# Varying a minibinder against an FkbM methyltransferase domain

The surface this binder covers is built around a beta strand, with helices and loops on either side. It belongs to a bacterial methyltransferase FkbM domain-containing protein.

Target sequence: MLATLVGAAEGEAELHLNSANPTVATASADFVAAARDAEGWEGQRWDGTLRRPVTTLDALIARHGLPHFAKLDVEGYEAEALAGLSRPLRGLSFEFTTIQRDVARRCLQRLAALGPYRFNACLGEETRFLFPRPRGAAEMTGWLDALPQTANSGDIYASLEPGRLLP

Starting minibinder, 83 residues: MVYYFFPEDVEYSPDDDADHITFDFRILDDDGNERPLRLDIRVDRDGRVTVRAENAPDIDVSIPLRFGDRTFPVELAELRRQQ

Here is the predicted structure of the unmutated complex.
Amino acid sequence: MLATLVGAAEGEAELHLNSANPTVATASADFVAAARDAEGWEGQRWDGTLRRPVTTLDALIARHGLPHFAKLDVEGYEAEALAGLSRPLRGLSFEFTTIQRDVARRCLQRLAALGPYRFNACLGEETRFLFPRPRGAAEMTGWLDALPQTANSGDIYASLEPGRLLP
Amino acid sequence: MVYYFFPEDVEYSPDDDADHITFDFRILDDDGNERPLRLDIRVDRDGRVTVRAENAPDIDVSIPLRFGDRTFPVELAELRRQQ
Repeated sequence: MLATLVGAAEGEAELHLNSANPTVATASADFVAAARDAEGWEGQRWDGTLRRPVTTLDALIARHGLPHFAKLDVEGYEAEALAGLSRPLRGLSFEFTTIQRDVARRCLQRLAALGPYRFNACLGEETRFLFPRPRGAAEMTGWLDALPQTANSGDIYASLEPGRLLP
Repeated sequence: MVYYFFPEDVEYSPDDDADHITFDFRILDDDGNERPLRLDIRVDRDGRVTVRAENAPDIDVSIPLRFGDRTFPVELAELRRQQ
């Protein structure tokens, strides 16, 4: 079964394929460009493309209902995915990378416009929350901007119920 | 991939030794595949938390679950490795 992309509007988009590392397939040409020659992404090559249908989070919610939680793992397409969401979810997470801090900033801005979200984060593959108290979007943006490039990536967790974001 | 976690049931079953909390979820992905997820949380009287899962997916996520005043950051990838 071929993957449907989650993005800003229904339609089609190109999925960029990495045959040697399929887990970093992405609909984001900007991600592919940012990863080229970037520290921590050496040797990654996107060597094919495939056109895929695009749906939105709104369409999935209309079909399936509101989830308790959603995990966005779309390799640089997170801001597009959130652009297709018109109503706040109770909780969600999205990946950030230091090669594309702008994507995460756009996600924080979008969520702040959707509802009174608070945030926490995990670095790398760690699942322990970093902050003893959940942060607002401005604090998260400041933290994100100050991260060293060598931090590479992590996950930002957002919730309308900040008690869910305590360590 | 986007993964969606939908609640189906929560059960609370305390005994003398521990609180037992069961969460039932339905997991949906972007391809429309659905699978059940059952999380069994045991909290002993010393506050030690043990989490077990049936059908734990290969998804690296910490699900912030809440029951009453308690929050459980449940790490799915770790639960899968323990099975």

Every structure and binding effect here is predicted by computer, not measured. Each trial makes one or more replacements in the current lead, the best-ranked binder up to that point.

## Phe5 to Asn, Phe6 to Leu and Ile59 to Ala

Do Phe5 to Asn, Phe6 to Leu and Ile59 to Ala favour or disfavour binding? They are predicted to disfavour it. The binder loses two rings from its first strand and hydrophobic bulk from a loop. Neither the start nor this variant can be placed reliably on the target, so contacts offer no explanation.

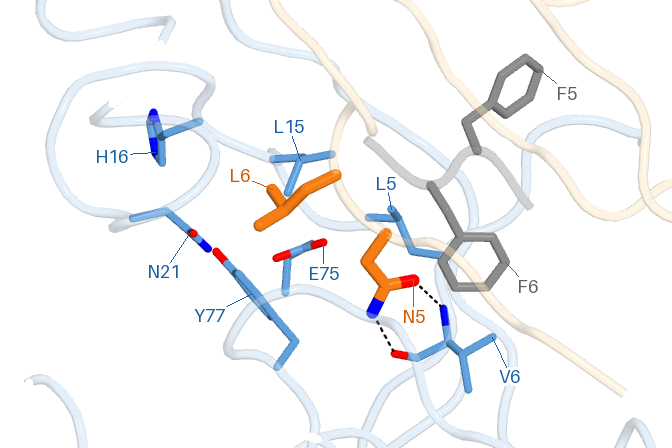
Phe6 to Leu and Phe5 to Asn, with the old binder laid onto the new pose, old side chains in gray, new ones in orange and target residues including Leu5, Val6 and Tyr77 in blue. Each close-up shows one of several predicted models, with close polar atoms joined by dashes; some don't hold up in repeat predictions, and the text doesn't count them.

## Asp30 to Ile, Pro64 to Trp and Leu65 to Glu

Could Asp30 to Ile, Pro64 to Trp and Leu65 to Glu boost binding? No, predicted binding falls. A binder loop loses a charge, while the fifth strand gains a charge and a bulky ring. With the complex still uncertain, the cause is unclear.

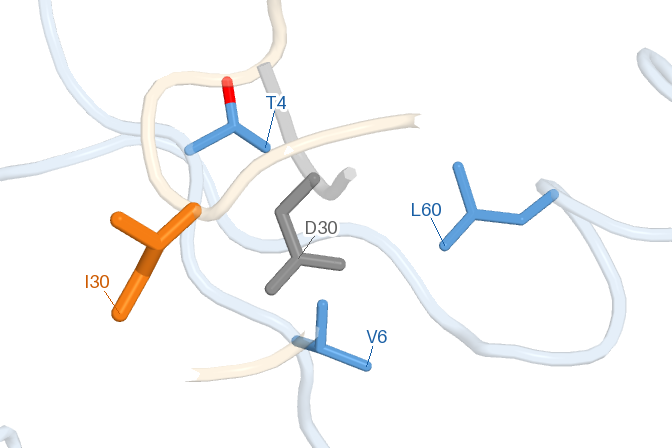
Asp30 to Ile, with target Thr4, Val6 and Leu60.

## Phe6 to Asn

Does Phe6 to Asn compromise binding? Yes, the prediction is worse. A small polar amide replaces a ring on the binder's first strand. Lost hydrophobic surface may matter, but there is no dependable pose to check.

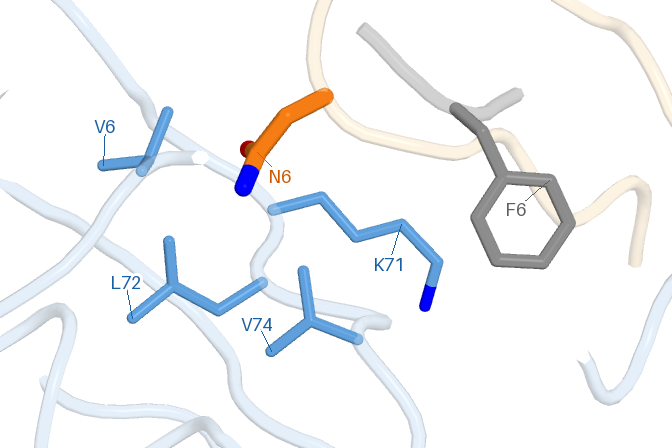
Phe6 to Asn, with the old binder laid onto the new pose beside target Val6, Lys71, Leu72 and Val74.

## Tyr3 to Trp and Phe5 to Lys

Do Tyr3 to Trp and Phe5 to Lys tend to improve or spoil binding? As modelled, they spoil it. The first strand takes on a larger ring and a positive charge, but its placement is too uncertain to implicate either.

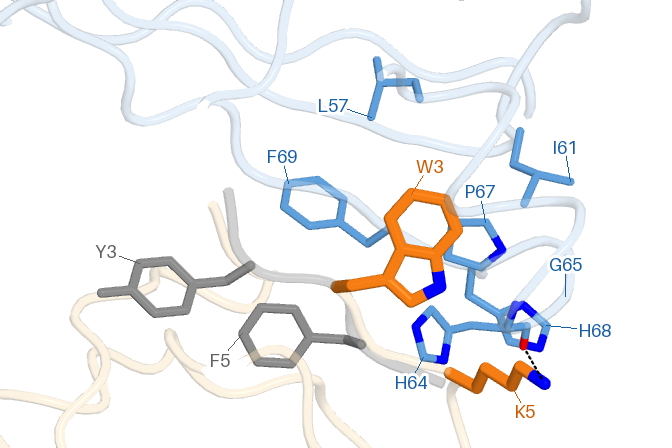
Tyr3 to Trp and Phe5 to Lys, with target residues including Leu57, His68 and Phe69.

## Val2 to Asp

Does binding get worse or better with Val2 to Asp? Worse, according to the prediction. Aspartate generally suits a strand less well than valine, though no trustworthy contacts support that explanation. The start remains the current lead.

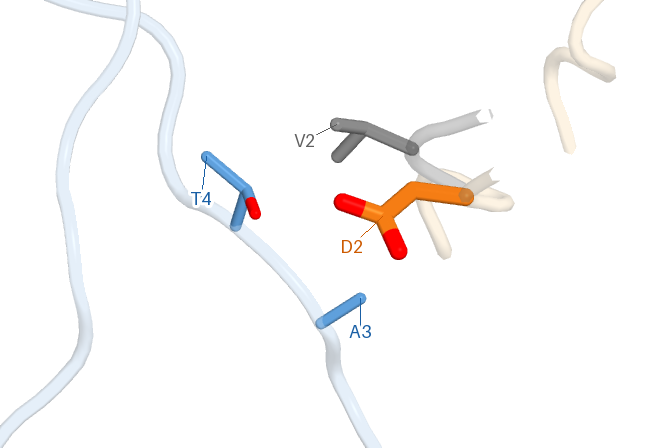
Val2 to Asp, with the old binder laid onto the new pose beside target Ala3 and Thr4.

## Pro7 to Leu

Would Pro7 to Leu disrupt binding? No, it greatly enhances predicted binding, and this variant becomes the current lead. The binder now has a well-defined pose, with its Leu7 against target His68 and its first strand hydrogen bonded to the target's strand, backbone to backbone.

Proline lacks a backbone NH and fits poorly in a regular strand. Leucine probably helps both by adding packing and by letting the strand adopt the shape needed for pairing.

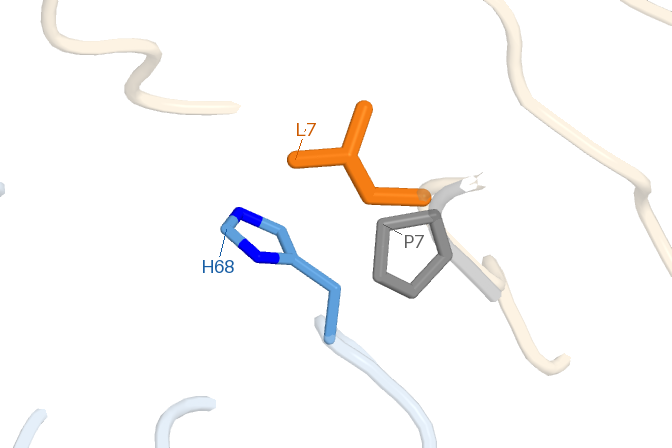
Pro7 to Leu, with target His68.

## Phe5 to Leu

Does Phe5 to Leu favour or disfavour binding? It strongly disfavours it in the prediction. Binder Phe5 makes backbone hydrogen bonds with target His68 and Phe69 and rests against Phe69. With leucine, the defined pose disappears, suggesting that hydrophobicity alone cannot stand in for the broad, flat ring.

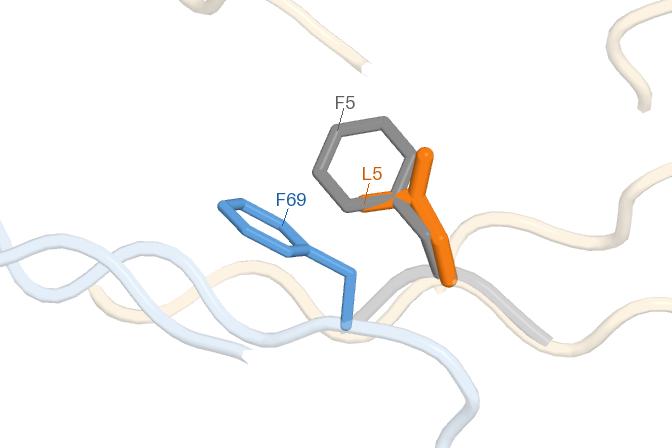
Phe5 to Leu, with target Phe69.

## Met1 to Trp, Asp31 to Phe and Pro64 to Tyr

Could Met1 to Trp, Asp31 to Phe and Pro64 to Tyr strengthen binding? No, computed binding drops sharply. Binder Trp1 keeps the backbone bond to target Asp73 but loses contact with target Ala3. Binder Phe31 touches the target's first three residues but gives up aspartate's hydrogen bond to Ala3.

Binder Tyr64 trades proline's contacts with target Phe69 and Arg164 for Thr127 and Phe129, and contacts with target Gly65 and Val6 vanish elsewhere. The three large side chains may together shift the fit.

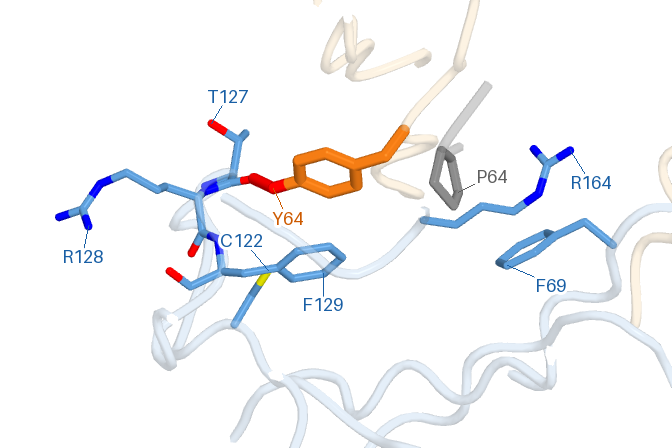
Pro64 to Tyr, with target residues including Phe69, Thr127, Phe129 and Arg164.

## Phe25 to Asn

Does Phe25 to Asn compromise binding? Yes, the predicted loss is large. Phe25, on the binder's second strand, lies against target His68, whereas the asparagine variant has no reliable placement. The ring may both cover that histidine and support the binder's own fold.

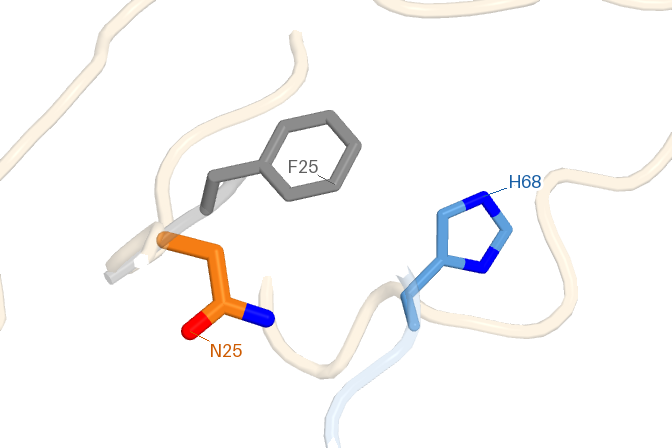
Phe25 to Asn, with the variant laid onto the earlier pose beside target His68.

## Tyr4 to His

Does Tyr4 to His improve or spoil binding? It is expected to spoil it badly. Binder Tyr4 sits against target Leu57, Leu60 and Pro67, and with histidine the pose becomes uncertain. A smaller, more polar ring is probably a poor match for this hydrophobic patch.

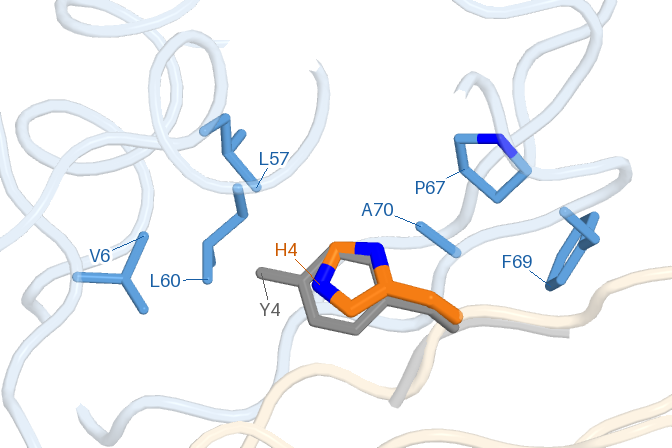
Tyr4 to His, with the variant laid onto the earlier pose near target Leu57, Leu60 and Pro67.

## Asp30 to Thr and Leu65 to Ala

Is binding worse or better with Asp30 to Thr and Leu65 to Ala? Worse, as computed. Binder Thr30 touches target Val6, as aspartate does, while binder Ala65 loses leucine's glancing contacts with target His68 and Arg164. Binder Tyr4 gains contact with target Ala70. These small shifts do not clearly explain the decline.

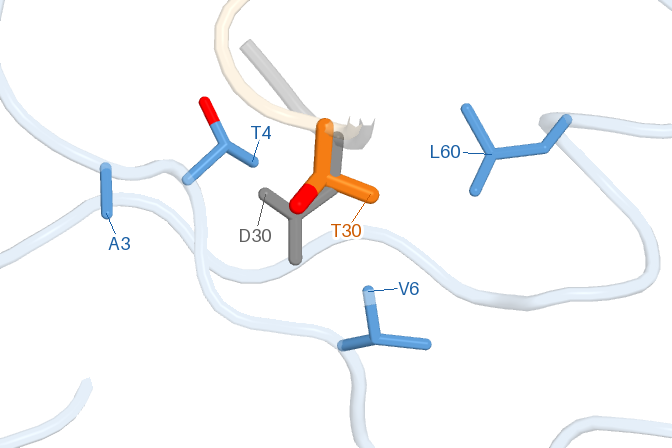
Asp30 to Thr, with target Ala3, Thr4, Val6 and Leu60.

## Leu28 to Tyr

Would Leu28 to Tyr disrupt binding? Yes, modelled binding weakens. Both side chains reach from the binder's second strand to target His64, and tyrosine even adds a hydrogen bond to it. The contacts do not account for the loss, though the larger ring may be harder to accommodate.

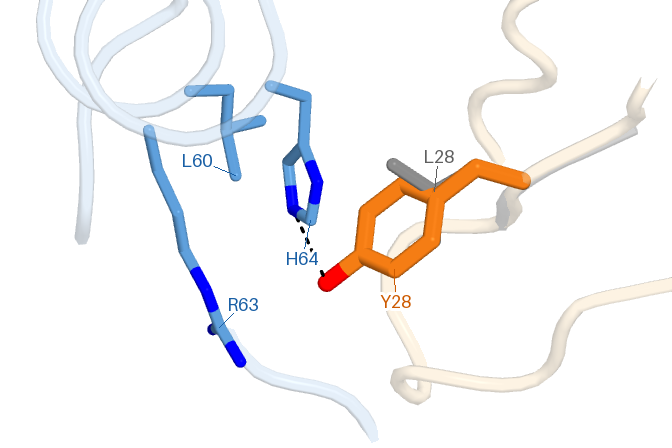
Leu28 to Tyr, with target Leu60, Arg63 and His64.

## Ser62 to Ile

Does Ser62 to Ile favour or disfavour binding? It is predicted to favour it, and Ile62 joins Leu7 in the current lead. This fifth-strand position keeps its packing against target Thr127, Phe129 and Tyr157 and its backbone hydrogen bond to Tyr157, and now reaches target Arg128 too.

Isoleucine suits strands and plausibly covers these aromatic neighbours better than serine. Elsewhere, binder Arg66 gains packing with target Arg164, while binder Asp30 loosens from target Val6.

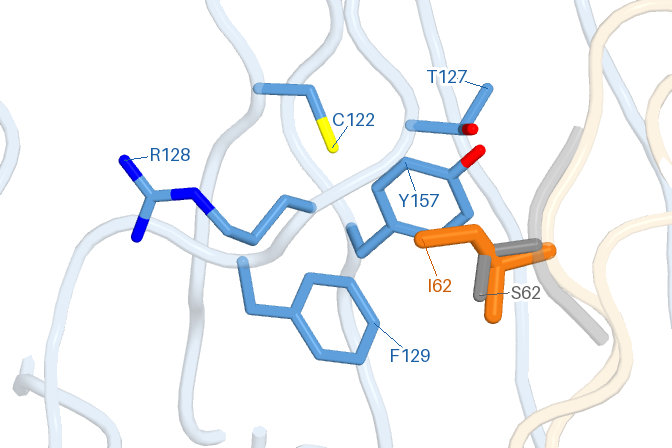
Ser62 to Ile, with target Cys122, Thr127, Arg128, Phe129 and Tyr157.

## Phe5 to Arg and Phe6 to Tyr

Could Phe5 to Arg and Phe6 to Tyr boost binding? No, they are expected to reduce it greatly. Binder Arg5 retains the contacts with target His68 and Phe69. Binder Tyr6 still lies along target His64 through Pro67 and adds a hydrogen bond to the Gly65 backbone.

The losses appear elsewhere: binder Phe25 leaves target His68, binder Pro64 leaves target Phe69, and binder Arg66 loses its salt bridge to target Glu161. The pair seems to unsettle the surrounding interface.

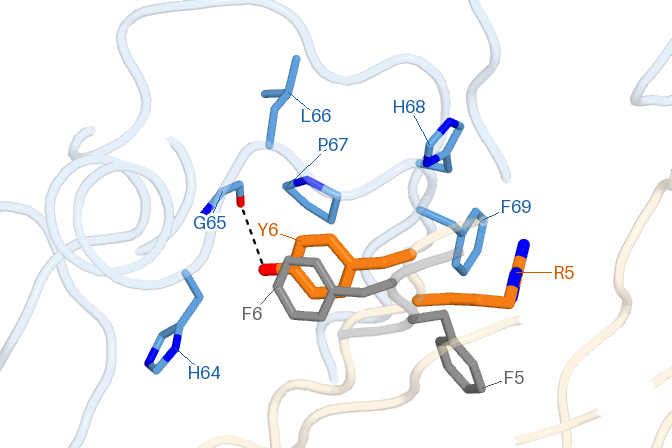
Phe6 to Tyr and Phe5 to Arg, with target His64 through Phe69.

## Tyr4 to Phe and Val61 to Met

Do Tyr4 to Phe and Val61 to Met compromise binding? No, they are a predicted improvement, and both enter the current lead. Binder Phe4 keeps target Leu57, Leu60 and Pro67 and adds Ile61 and Ala70, perhaps because the ring settles into this nonpolar patch better without a hydroxyl.

In a binder loop, Met61 keeps target Phe69 and Lys71 but loses Tyr157. Binder Pro64 gains target Leu165, and binder Arg66 loses its salt bridge. Neither replacement is tested alone, so the gain belongs to the pair.

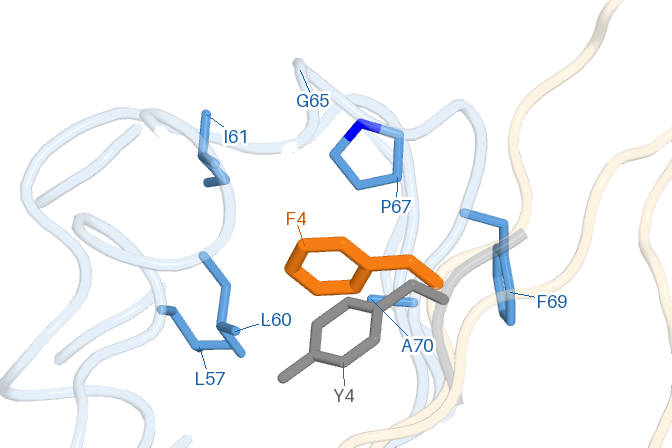
Tyr4 to Phe, with target residues including Leu57, Leu60, Ile61, Pro67 and Ala70.

## Leu28 to Ile, Asp30 to Glu and Asp60 to Gly

Do Leu28 to Ile, Asp30 to Glu and Asp60 to Gly improve or spoil binding? They seem to do neither in the prediction, so the current lead stays. Binder Ile28 still meets target His64, and binder Glu30 firms up faint contacts with target Ala3, Thr4 and Val6.

Binder Gly60 hydrogen bonds through its backbone to target Lys71, which aspartate only brushes, and binder Asp31 bonds to target Thr4. Glycine's flexibility might offset these gains.

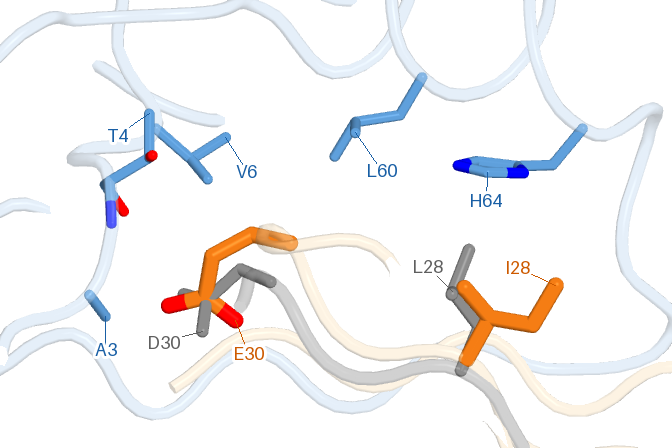
Asp30 to Glu and Leu28 to Ile, with target Ala3, Thr4, Val6, Leu60 and His64.

## Leu28 to Val, Asp30 to Gln and Glu75 to Ser

Does binding get worse or better with Leu28 to Val, Asp30 to Gln and Glu75 to Ser? Better, as modelled, and all three are kept. Binder Val28 maintains contact with target His64. Where aspartate only grazes the target, binder Gln30 hydrogen bonds to the backbone of target Thr4 and lies against Thr4, Val6 and Leu60. Binder Asp31 also gains a bond to that threonine.

On the binder's sixth strand, Ser75 still touches target Thr127 but loses glutamate's hydrogen bond, and nearby binder Pro64 gains target Phe129. Glutamine's reach and neutral amide may help, but its contribution is not isolated.

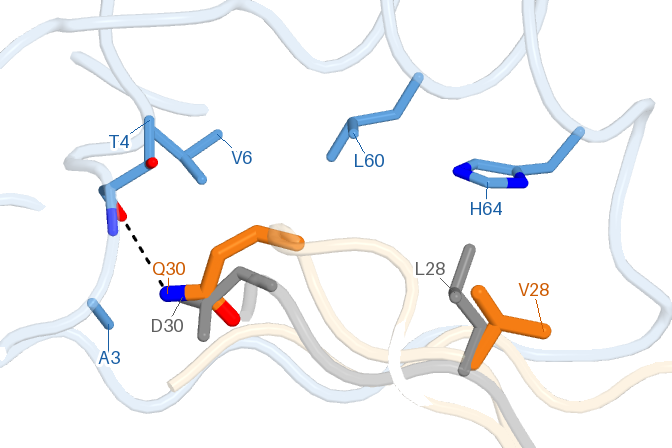
Asp30 to Gln and Leu28 to Val, with target Ala3, Thr4, Val6, Leu60 and His64.

## What this target wants from a binder

The best design overall carries Phe4, Leu7, Val28, Gln30, Met61, Ile62 and Ser75. Its predicted binding is far better than the start's, and its interface is modelled with confidence.

Final sequence: MVYFFFLEDVEYSPDDDADHITFDFRIVDQDGNERPLRLDIRVDRDGRVTVRAENAPDIDMIIPLRFGDRTFPVSLAELRRQQ

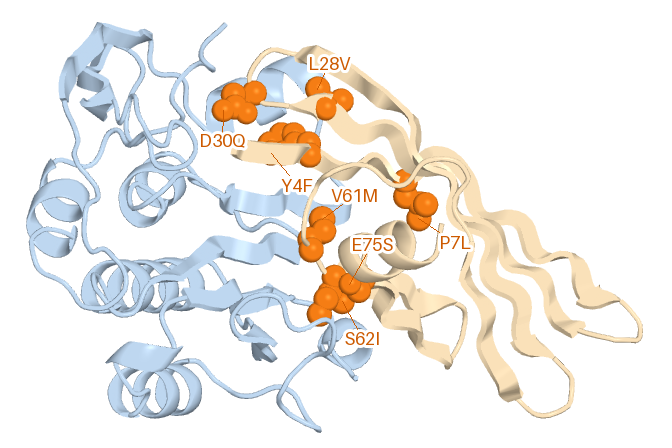
The whole final complex, with the target in pale blue, the binder in pale orange and side chains that differ from the start as orange spheres.

The predictions favour a first strand whose backbone, at binder positions 1, 3 and 5, pairs with the target strand from His68 to Asp73. Hydrophobic side chains surround that pairing. Binder Phe4 fills the patch around target Leu57, binder Phe5 meets target Phe69, and binder Phe6 covers target His64 through Pro67. Binder Leu7 and Phe25 both rest against target His68.

Further out, they favour a branched hydrophobic residue at binder position 62, against target Phe129 and Tyr157, with binder Pro64 packing nearby. The binder's compact Val28, neutral Gln30, Met61 and Ser75 are supported only in combination, as is the preference for phenylalanine over tyrosine at position 4.

In the binder, the predictions argue against proline at 7, histidine at 4, aspartate at 2, tyrosine at 28 and removing the rings at 5, 6 or 25. They also caution against choosing a side chain just for an extra hydrogen bond, since several variants gain one and still rank lower.